# Designing a minibinder for archaeal ribosomal protein uL23

How can a small protein hold a surface that mixes charges, hydrocarbon and exposed backbone? The site on the archaeal large ribosomal subunit protein uL23 combines an acid-rich helix with the end of another helix and a leucine-bearing C-terminal tail. Any polar group buried there needs a partner to replace the water it loses.

Target sequence: MDPTEVIIRPVSSESALDRLERENKLTFIVSSKANKQIIKEAFEKLYGVKVKSVNTCITTSGEKKAIIRLEKEYSASELATKIGLL

Starting design, a 93-residue minibinder: SRLEREIRELIRESRRLIREIEELQKEPLSPLGKAFARNAIRTTRRLIRRIESGEAKDLRRNIRLLKLLIRAMRLTIQYLREDIEEQRRRGGQ

Predicted structure:
Amino acid sequence: MDPTEVIIRPVSSESALDRLERENKLTFIVSSKANKQIIKEAFEKLYGVKVKSVNTCITTSGEKKAIIRLEKEYSASELATKIGLL
Amino acid sequence: SRLEREIRELIRESRRLIREIEELQKEPLSPLGKAFARNAIRTTRRLIRRIESGEAKDLRRNIRLLKLLIRAMRLTIQYLREDIEEQRRRGGQ
Repeated sequence: MDPTEVIIRPVSSESALDRLERENKLTFIVSSKANKQIIKEAFEKLYGVKVKSVNTCITTSGEKKAIIRLEKEYSASELATKIGLL
Repeated sequence: SRLEREIRELIRESRRLIREIEELQKEPLSPLGKAFARNAIRTTRRLIRRIESGEAKDLRRNIRLLKLLIRAMRLTIQYLREDIEEQRRRGGQ
């Protein structure tokens, strides 16, 4: 699956920004067809980082949301700034 | 309270940084630099508005997020200055 088809758009809600700051996590809407491993691989390929873990849930609008934790040698806040999320 | 005072100080600094980005927007920027400037201002103003309207009620979270956005704006300013130099070199002064 093409990484750009898996990783759809960022979520910049206050809770997402708080997780970014406190837990080194980024939050994205992702393809409903993608499992955690597919999301991890797509994210790593797209942004050149290493992902420690992925958690997913379904939003109230029916979209799949991924909370993506980076390995400690990568800063989620720096990545977010670099990609224009902040 | 002490937290509310700190929030007011962080909002003041945030607004100062927004004004600095707005000054840099008057210079030649790449399409990417233009997007970074707009997004930094928009995201920071959104948080400030929610704090001042009373919608963002968690004072400690407000402080953490304001500090995060201040750090992000400082990096954005650094990027924009470099972008302006690059655009001037390409197009002449």

All structures and binding outcomes here are computed, not measured. The binder meets the target through its helices 2 and 3. Each trial makes substitutions in the running best, initially the starting design, and is compared with it.

## Facing the acidic helix

What does A56R do in the loop between binder helices 2 and 3?

Prediction: The variant is predicted to bind worse. Ala56 only grazes the target's Glu14. Arginine could in principle pair with that acid, but the calculation finds no reliable pose, so the cause is unclear.

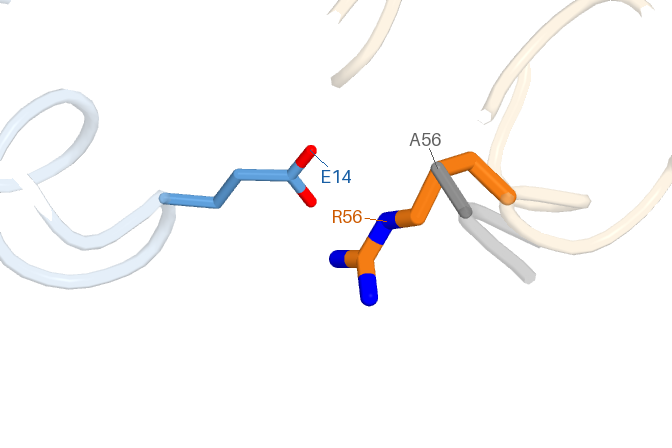
A56R near target Glu14, with the old side chain gray, the new one orange and target residues blue. The close-ups each come from a single predicted structure, whose polar contacts are dashed; the discussion ignores those that don't recur across predictions.

How does L65H fare in helix 3?

Prediction: Predicted binding is reduced. Leu65 rests against the target's Glu14, Leu17 and Asp18, whereas the histidine variant cannot be placed with confidence. A rigid, polar ring may be a poor match for Leu17 and the carbon stems of the two acids.

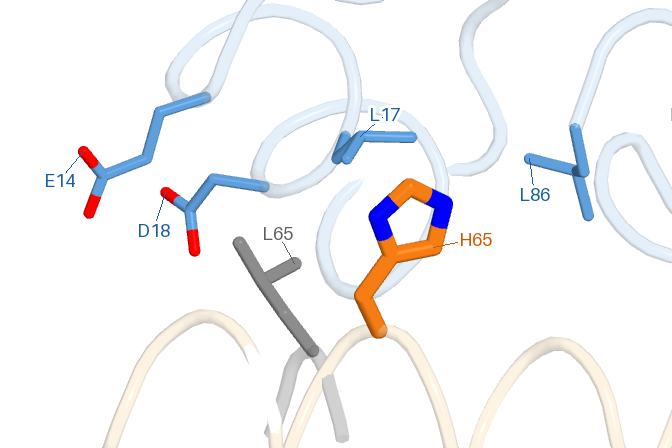
L65H with target Glu14, Leu17, Asp18 and Leu86.

What follows from R64F/T76L, both in helix 3?

Prediction: The pair is disfavored by the calculation. Arg64 forms a salt bridge with the target's Asp18 and lies against Glu21 and the like-charged Arg22, while Thr76 just brushes Thr81. Phenylalanine cannot keep the salt bridge, a plausible cost, but with an uncertain pose and two changes the cause stays open. The starting design remains the running best.

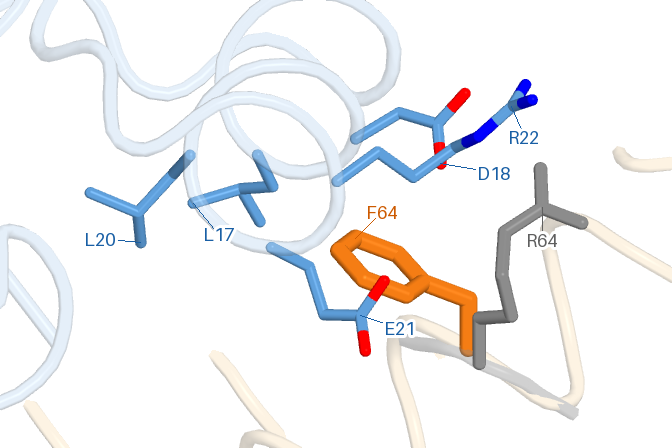
R64F laid onto the earlier design's pose, near target Asp18, Glu21 and Arg22.

## Between the target's two helices

What happens with F36Q/T43V in helix 2?

Prediction: Predicted affinity is much higher. Phe36 lies on the target's Ile83 and Gly84; Gln36 instead hydrogen-bonds to the backbone of Lys82. Thr43 lightly touches target Leu85, and Val43 lightly touches Leu17, Leu85 and Leu86. The binder's Tyr79 also settles against Thr81 and Lys82.

An amide may suit the exposed backbone at a helix end, and exchanging a hydroxyl for a methyl may suit the leucines, though neither substitution is tested alone. Both carry forward in the new running best.

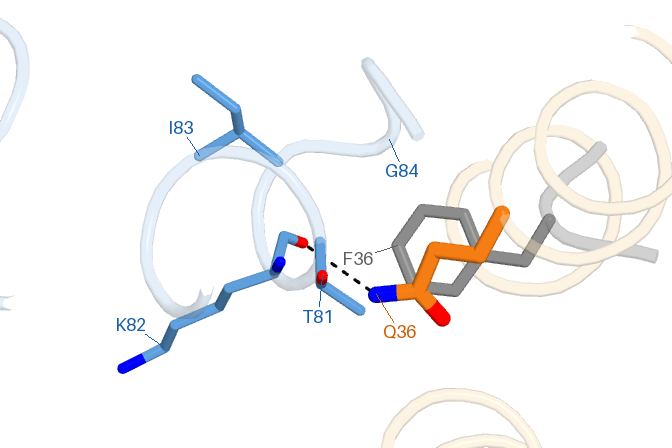
F36Q with target Thr81, Lys82, Ile83 and Gly84.

How does the design respond to R61Q/L75F in helix 3?

Prediction: It is predicted to bind far worse. Arg61 contacts the target's Glu14, hydrogen-bonds to its backbone and forms a salt bridge with Asp18; neutral Gln61 touches and hydrogen-bonds to Asp18 alone. Leu75 sits on Glu78 and Thr81, while Phe75 moves to Thr81 and Lys82, which the binder's Tyr79 leaves. Lost charge or a competing ring could be responsible, despite new contacts from binder Gln36 and Leu68.

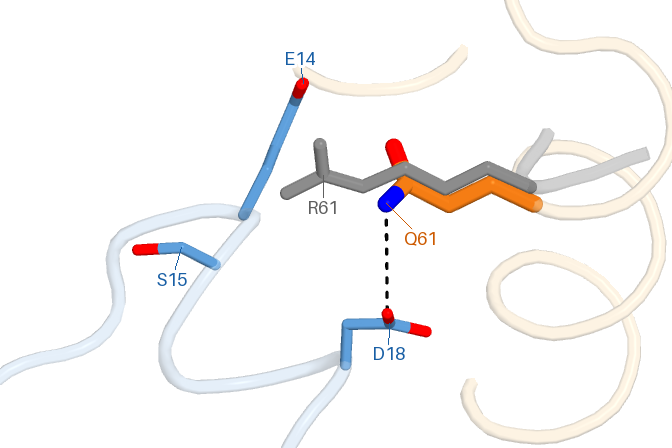
R61Q with target Glu14, Ser15 and Asp18.

What is the effect of L68A in the middle of helix 3?

Prediction: This substitution is computed to be strongly unfavorable. Leu68 reaches the target's Leu20 and Glu21, but alanine reaches only Glu21. The shorter side chain probably leaves a gap where nonpolar surfaces otherwise meet.

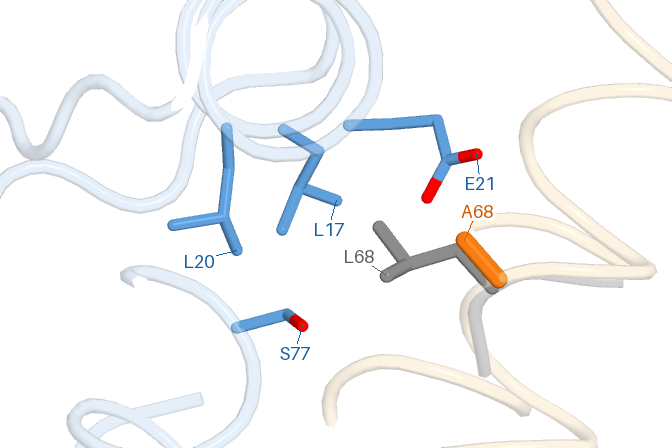
L68A with target Leu17, Leu20, Glu21 and Ser77.

What about L32W/L47H, at opposite ends of helix 2?

Prediction: Predicted affinity is lower. Leu32 skims the target's Lys82 and Ile83, and the larger tryptophan skims only Lys82. Position 47 moves from target Glu14 to Leu17, putting a polar ring against hydrocarbon, which may be costly. Elsewhere, binder Leu65 loses Asp18 and Leu68 gains Leu86. The two substitutions' effects cannot be separated.

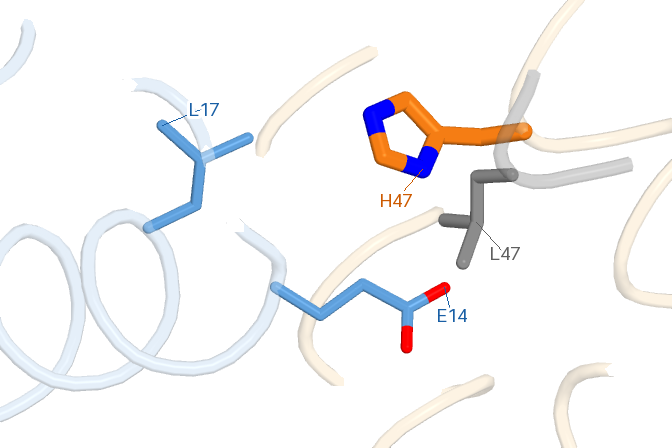
L47H with target Glu14 and Leu17.

How does L65V in helix 3 compare?

Prediction: Predicted binding is improved. Valine keeps leucine's contacts with the target's Leu17 and Asp18 but gives up Glu14. Three other binder residues gain packing: Val43 on Ser12, Ala56 on Glu14 and Leu68 on Leu17. Binder Arg61, however, loses its salt bridge with Asp18.

A compact nonpolar side chain may let the surfaces sit closer, which also fits the earlier result with histidine. L65V joins F36Q/T43V in the running best.

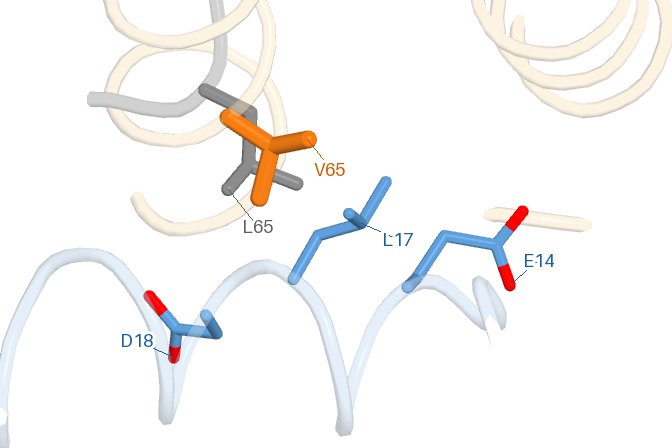
L65V with target Glu14, Leu17 and Asp18.

## Around the C-terminal tail

What does N39Y do in the middle of helix 2?

Prediction: The calculation strongly disfavors it. Asn39 hydrogen-bonds to the backbone of the target's Gly84, and the tyrosine variant has no dependable pose. The large ring probably cannot fit where the small amide meets the tail.

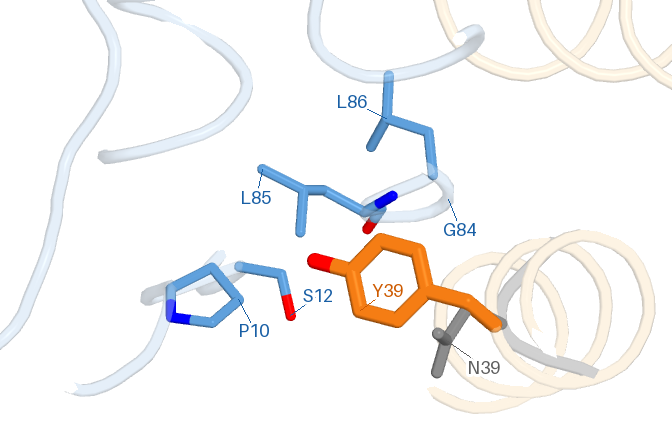
N39Y laid onto the earlier design's pose, near target Ser12, Gly84, Leu85 and Leu86.

How does L32A/R46H fare in helix 2?

Prediction: Predicted binding is greatly reduced. In the running best, Leu32 rests on the target's Ile83, and Arg46 hydrogen-bonds to both the side chain and backbone of Ser12. Neither replacement keeps a stable contact, probably for lack of reach. The binder also loses Gln36's hydrogen bond, Val43's contact with Ser12 and Tyr79's with Thr81, although Leu68 gains Leu86.

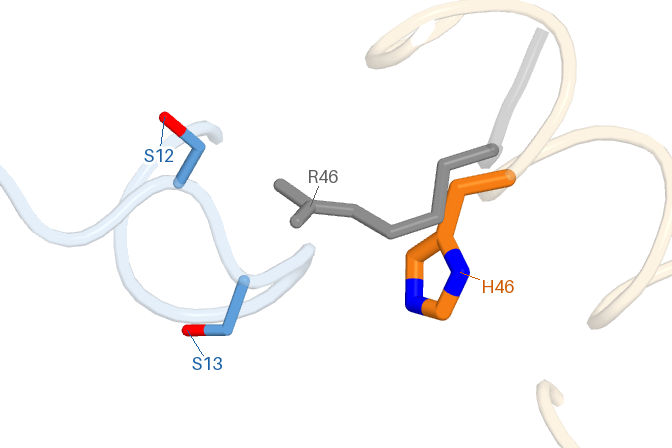
R46H with target Ser12 and Ser13.

And L32F on its own?

Prediction: This variant is predicted to bind worse. Phenylalanine keeps the target's Ile83 and adds Gly84, while binder Asn39 gains a hydrogen bond to Leu85's backbone and Leu68 reaches Leu86. Yet binder Gln36 loses its bond to Lys82, and Tyr79 leaves Thr81 and Lys82. The ring seems to gain local contact at its neighbors' expense.

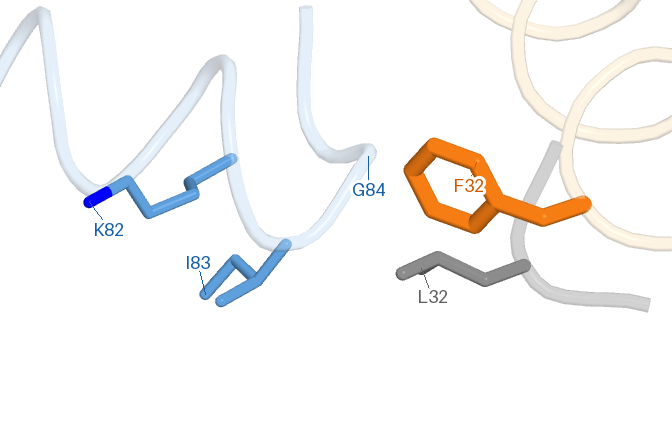
L32F with target Lys82, Ile83 and Gly84.

What comes of R71V/Y79R in helix 3?

Prediction: Predicted affinity is much lower. Arg71 forms a salt bridge with the target's Glu21, while valine has no lasting contact. Tyr79 covers Thr81 and Lys82; arginine keeps only Lys82, bringing two positive side chains together. Either change could be costly, and binder Leu32 and Arg46 also lose their contacts with Ile83 and Ser12.

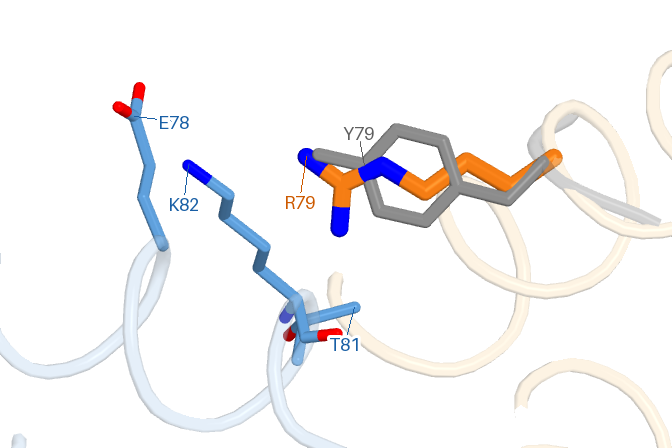
Y79R with target Glu78, Thr81 and Lys82.

What happens with L32E/N39Q in helix 2?

Prediction: The pair is computed to be highly unfavorable. Charged Glu32 gives up leucine's contact with the target's Ile83. Gln39, one carbon longer than asparagine, shifts its backbone hydrogen bond from Gly84 to Leu85 and lies against Leu85 and Leu86. Binder Gln36 loses its bond, Val43 leaves Ser12 and Leu75 leaves Thr81. Either substitution might shift the fit.

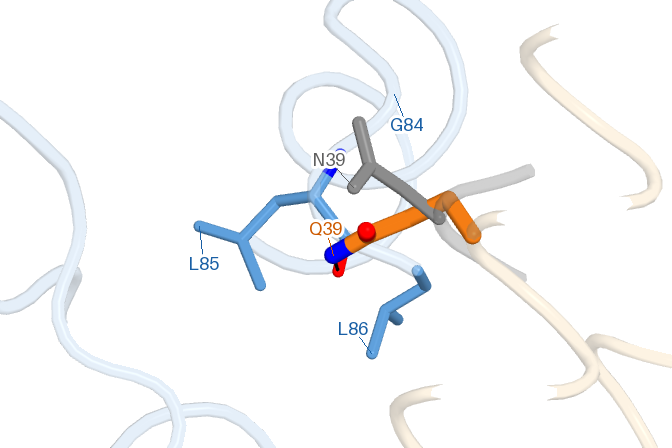
N39Q with target Gly84, Leu85 and Leu86.

## Center and rim of the interface

How does A35L/L69F, spanning helices 2 and 3, affect the design?

Prediction: It is predicted to bind much worse. Ala35 sits at the fringe of the target's Gly84, and Leu69 rests on Leu17. Both replacements add bulk and may crowd the interface or the binder's own core, but no trustworthy pose is available to show this.

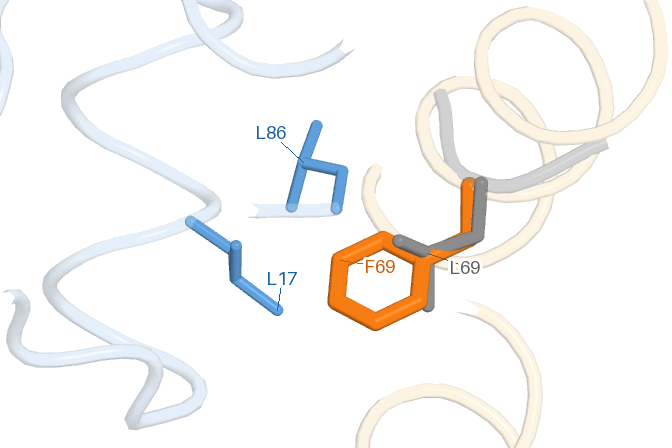
L69F laid onto the earlier design's pose, near target Leu17 and Leu86.

What does A56F/R64K do in the loop and helix 3?

Prediction: Predicted binding is sharply reduced, and the pose is uncertain. Ala56 now lies against the target's Glu14, perhaps leaving little room for a ring. Arg64 pairs with Asp18 beside Arg22; lysine keeps the charge but lacks arginine's broad hydrogen-bonding group. Neither explanation is tested separately.

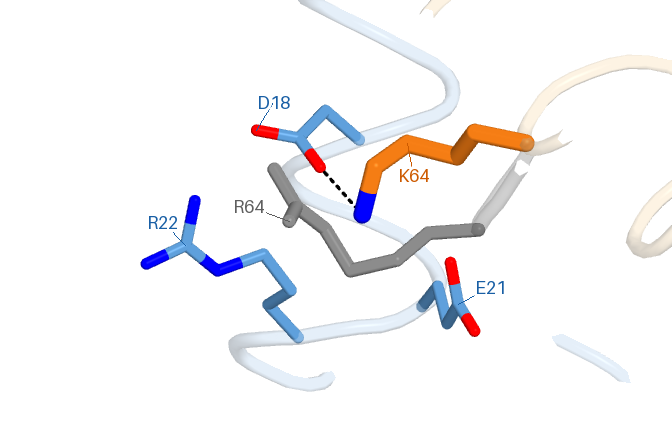
R64K with target Asp18, Glu21 and Arg22.

What is the result of R71T/L75F in helix 3?

Prediction: The calculation disfavors it by a wide margin. Threonine loses Arg71's salt bridge with the target's Glu21, and Phe75 only grazes Thr81, where leucine packs. Binder Gln36 gains a hydrogen bond to Thr81's backbone and Arg61 reaches Ser15, but Leu32 leaves Ile83. As in the other Phe75 variant, Tyr79 leaves Thr81 and Lys82, suggesting that the rings interfere, though the lost charge may matter too.

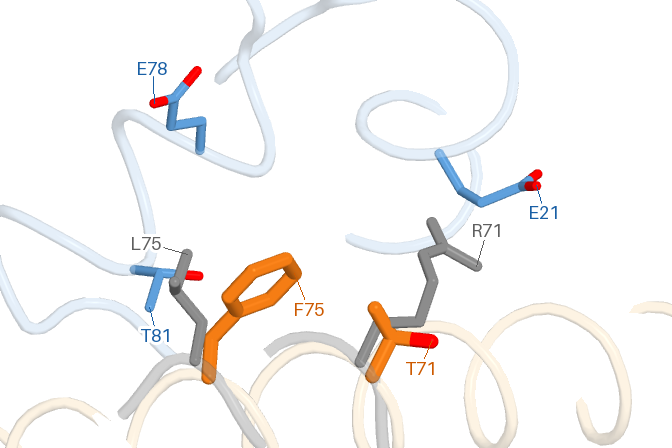
R71T/L75F with target Glu21, Glu78 and Thr81.

## What the target wants from a binder

The overall best design is F36Q/T43V/L65V. It has a confidently modelled interface and is predicted to bind far better than the starting design.

Final sequence: SRLEREIRELIRESRRLIREIEELQKEPLSPLGKAQARNAIRVTRRLIRRIESGEAKDLRRNIRVLKLLIRAMRLTIQYLREDIEEQRRRGGQ

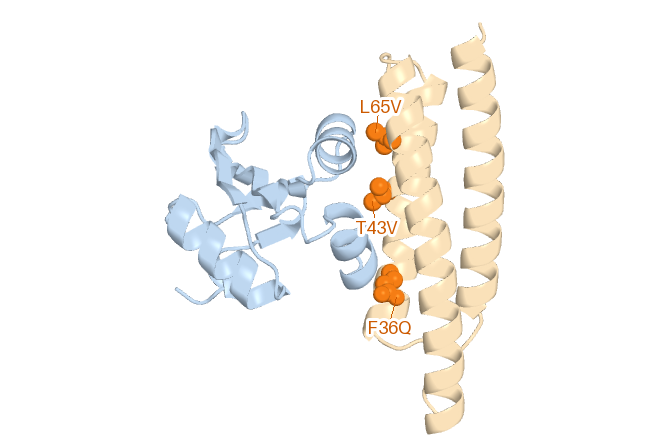
The final complex, with the target pale blue, the binder pale orange and side chains that differ from the start as orange spheres.

At the center, the predictions favor aliphatic side chains of fitted size around the target's Leu17 and Leu20: compact valine at binder position 65 and a full leucine at 68, with Leu69 alongside. Along the tail, they favor amides that bond to the target's backbone, with Asn39 meeting Gly84 and Gln36 meeting Lys82. The support for Gln36 is shared with Val43.

At the rim, the favored design pairs binder Arg50, Arg64 and Arg71 with target Glu14, Asp18 and Glu21, respectively, and Arg46 with Ser12. It also sets Leu32 on target Ile83, Leu75 on Thr81, and Tyr79 on Thr81 and Lys82. Much of this evidence comes from double substitutions, so individual contributions remain uncertain.

The predictions argue against histidine at binder position 65, alanine at 68, arginine at 56, phenylalanine at 32 and tyrosine at 39. More tentatively, they discourage replacing the interface arginines or adding bulk at 35, 69 and 75. They favor side chains that fit their own site while leaving neighboring contacts in place.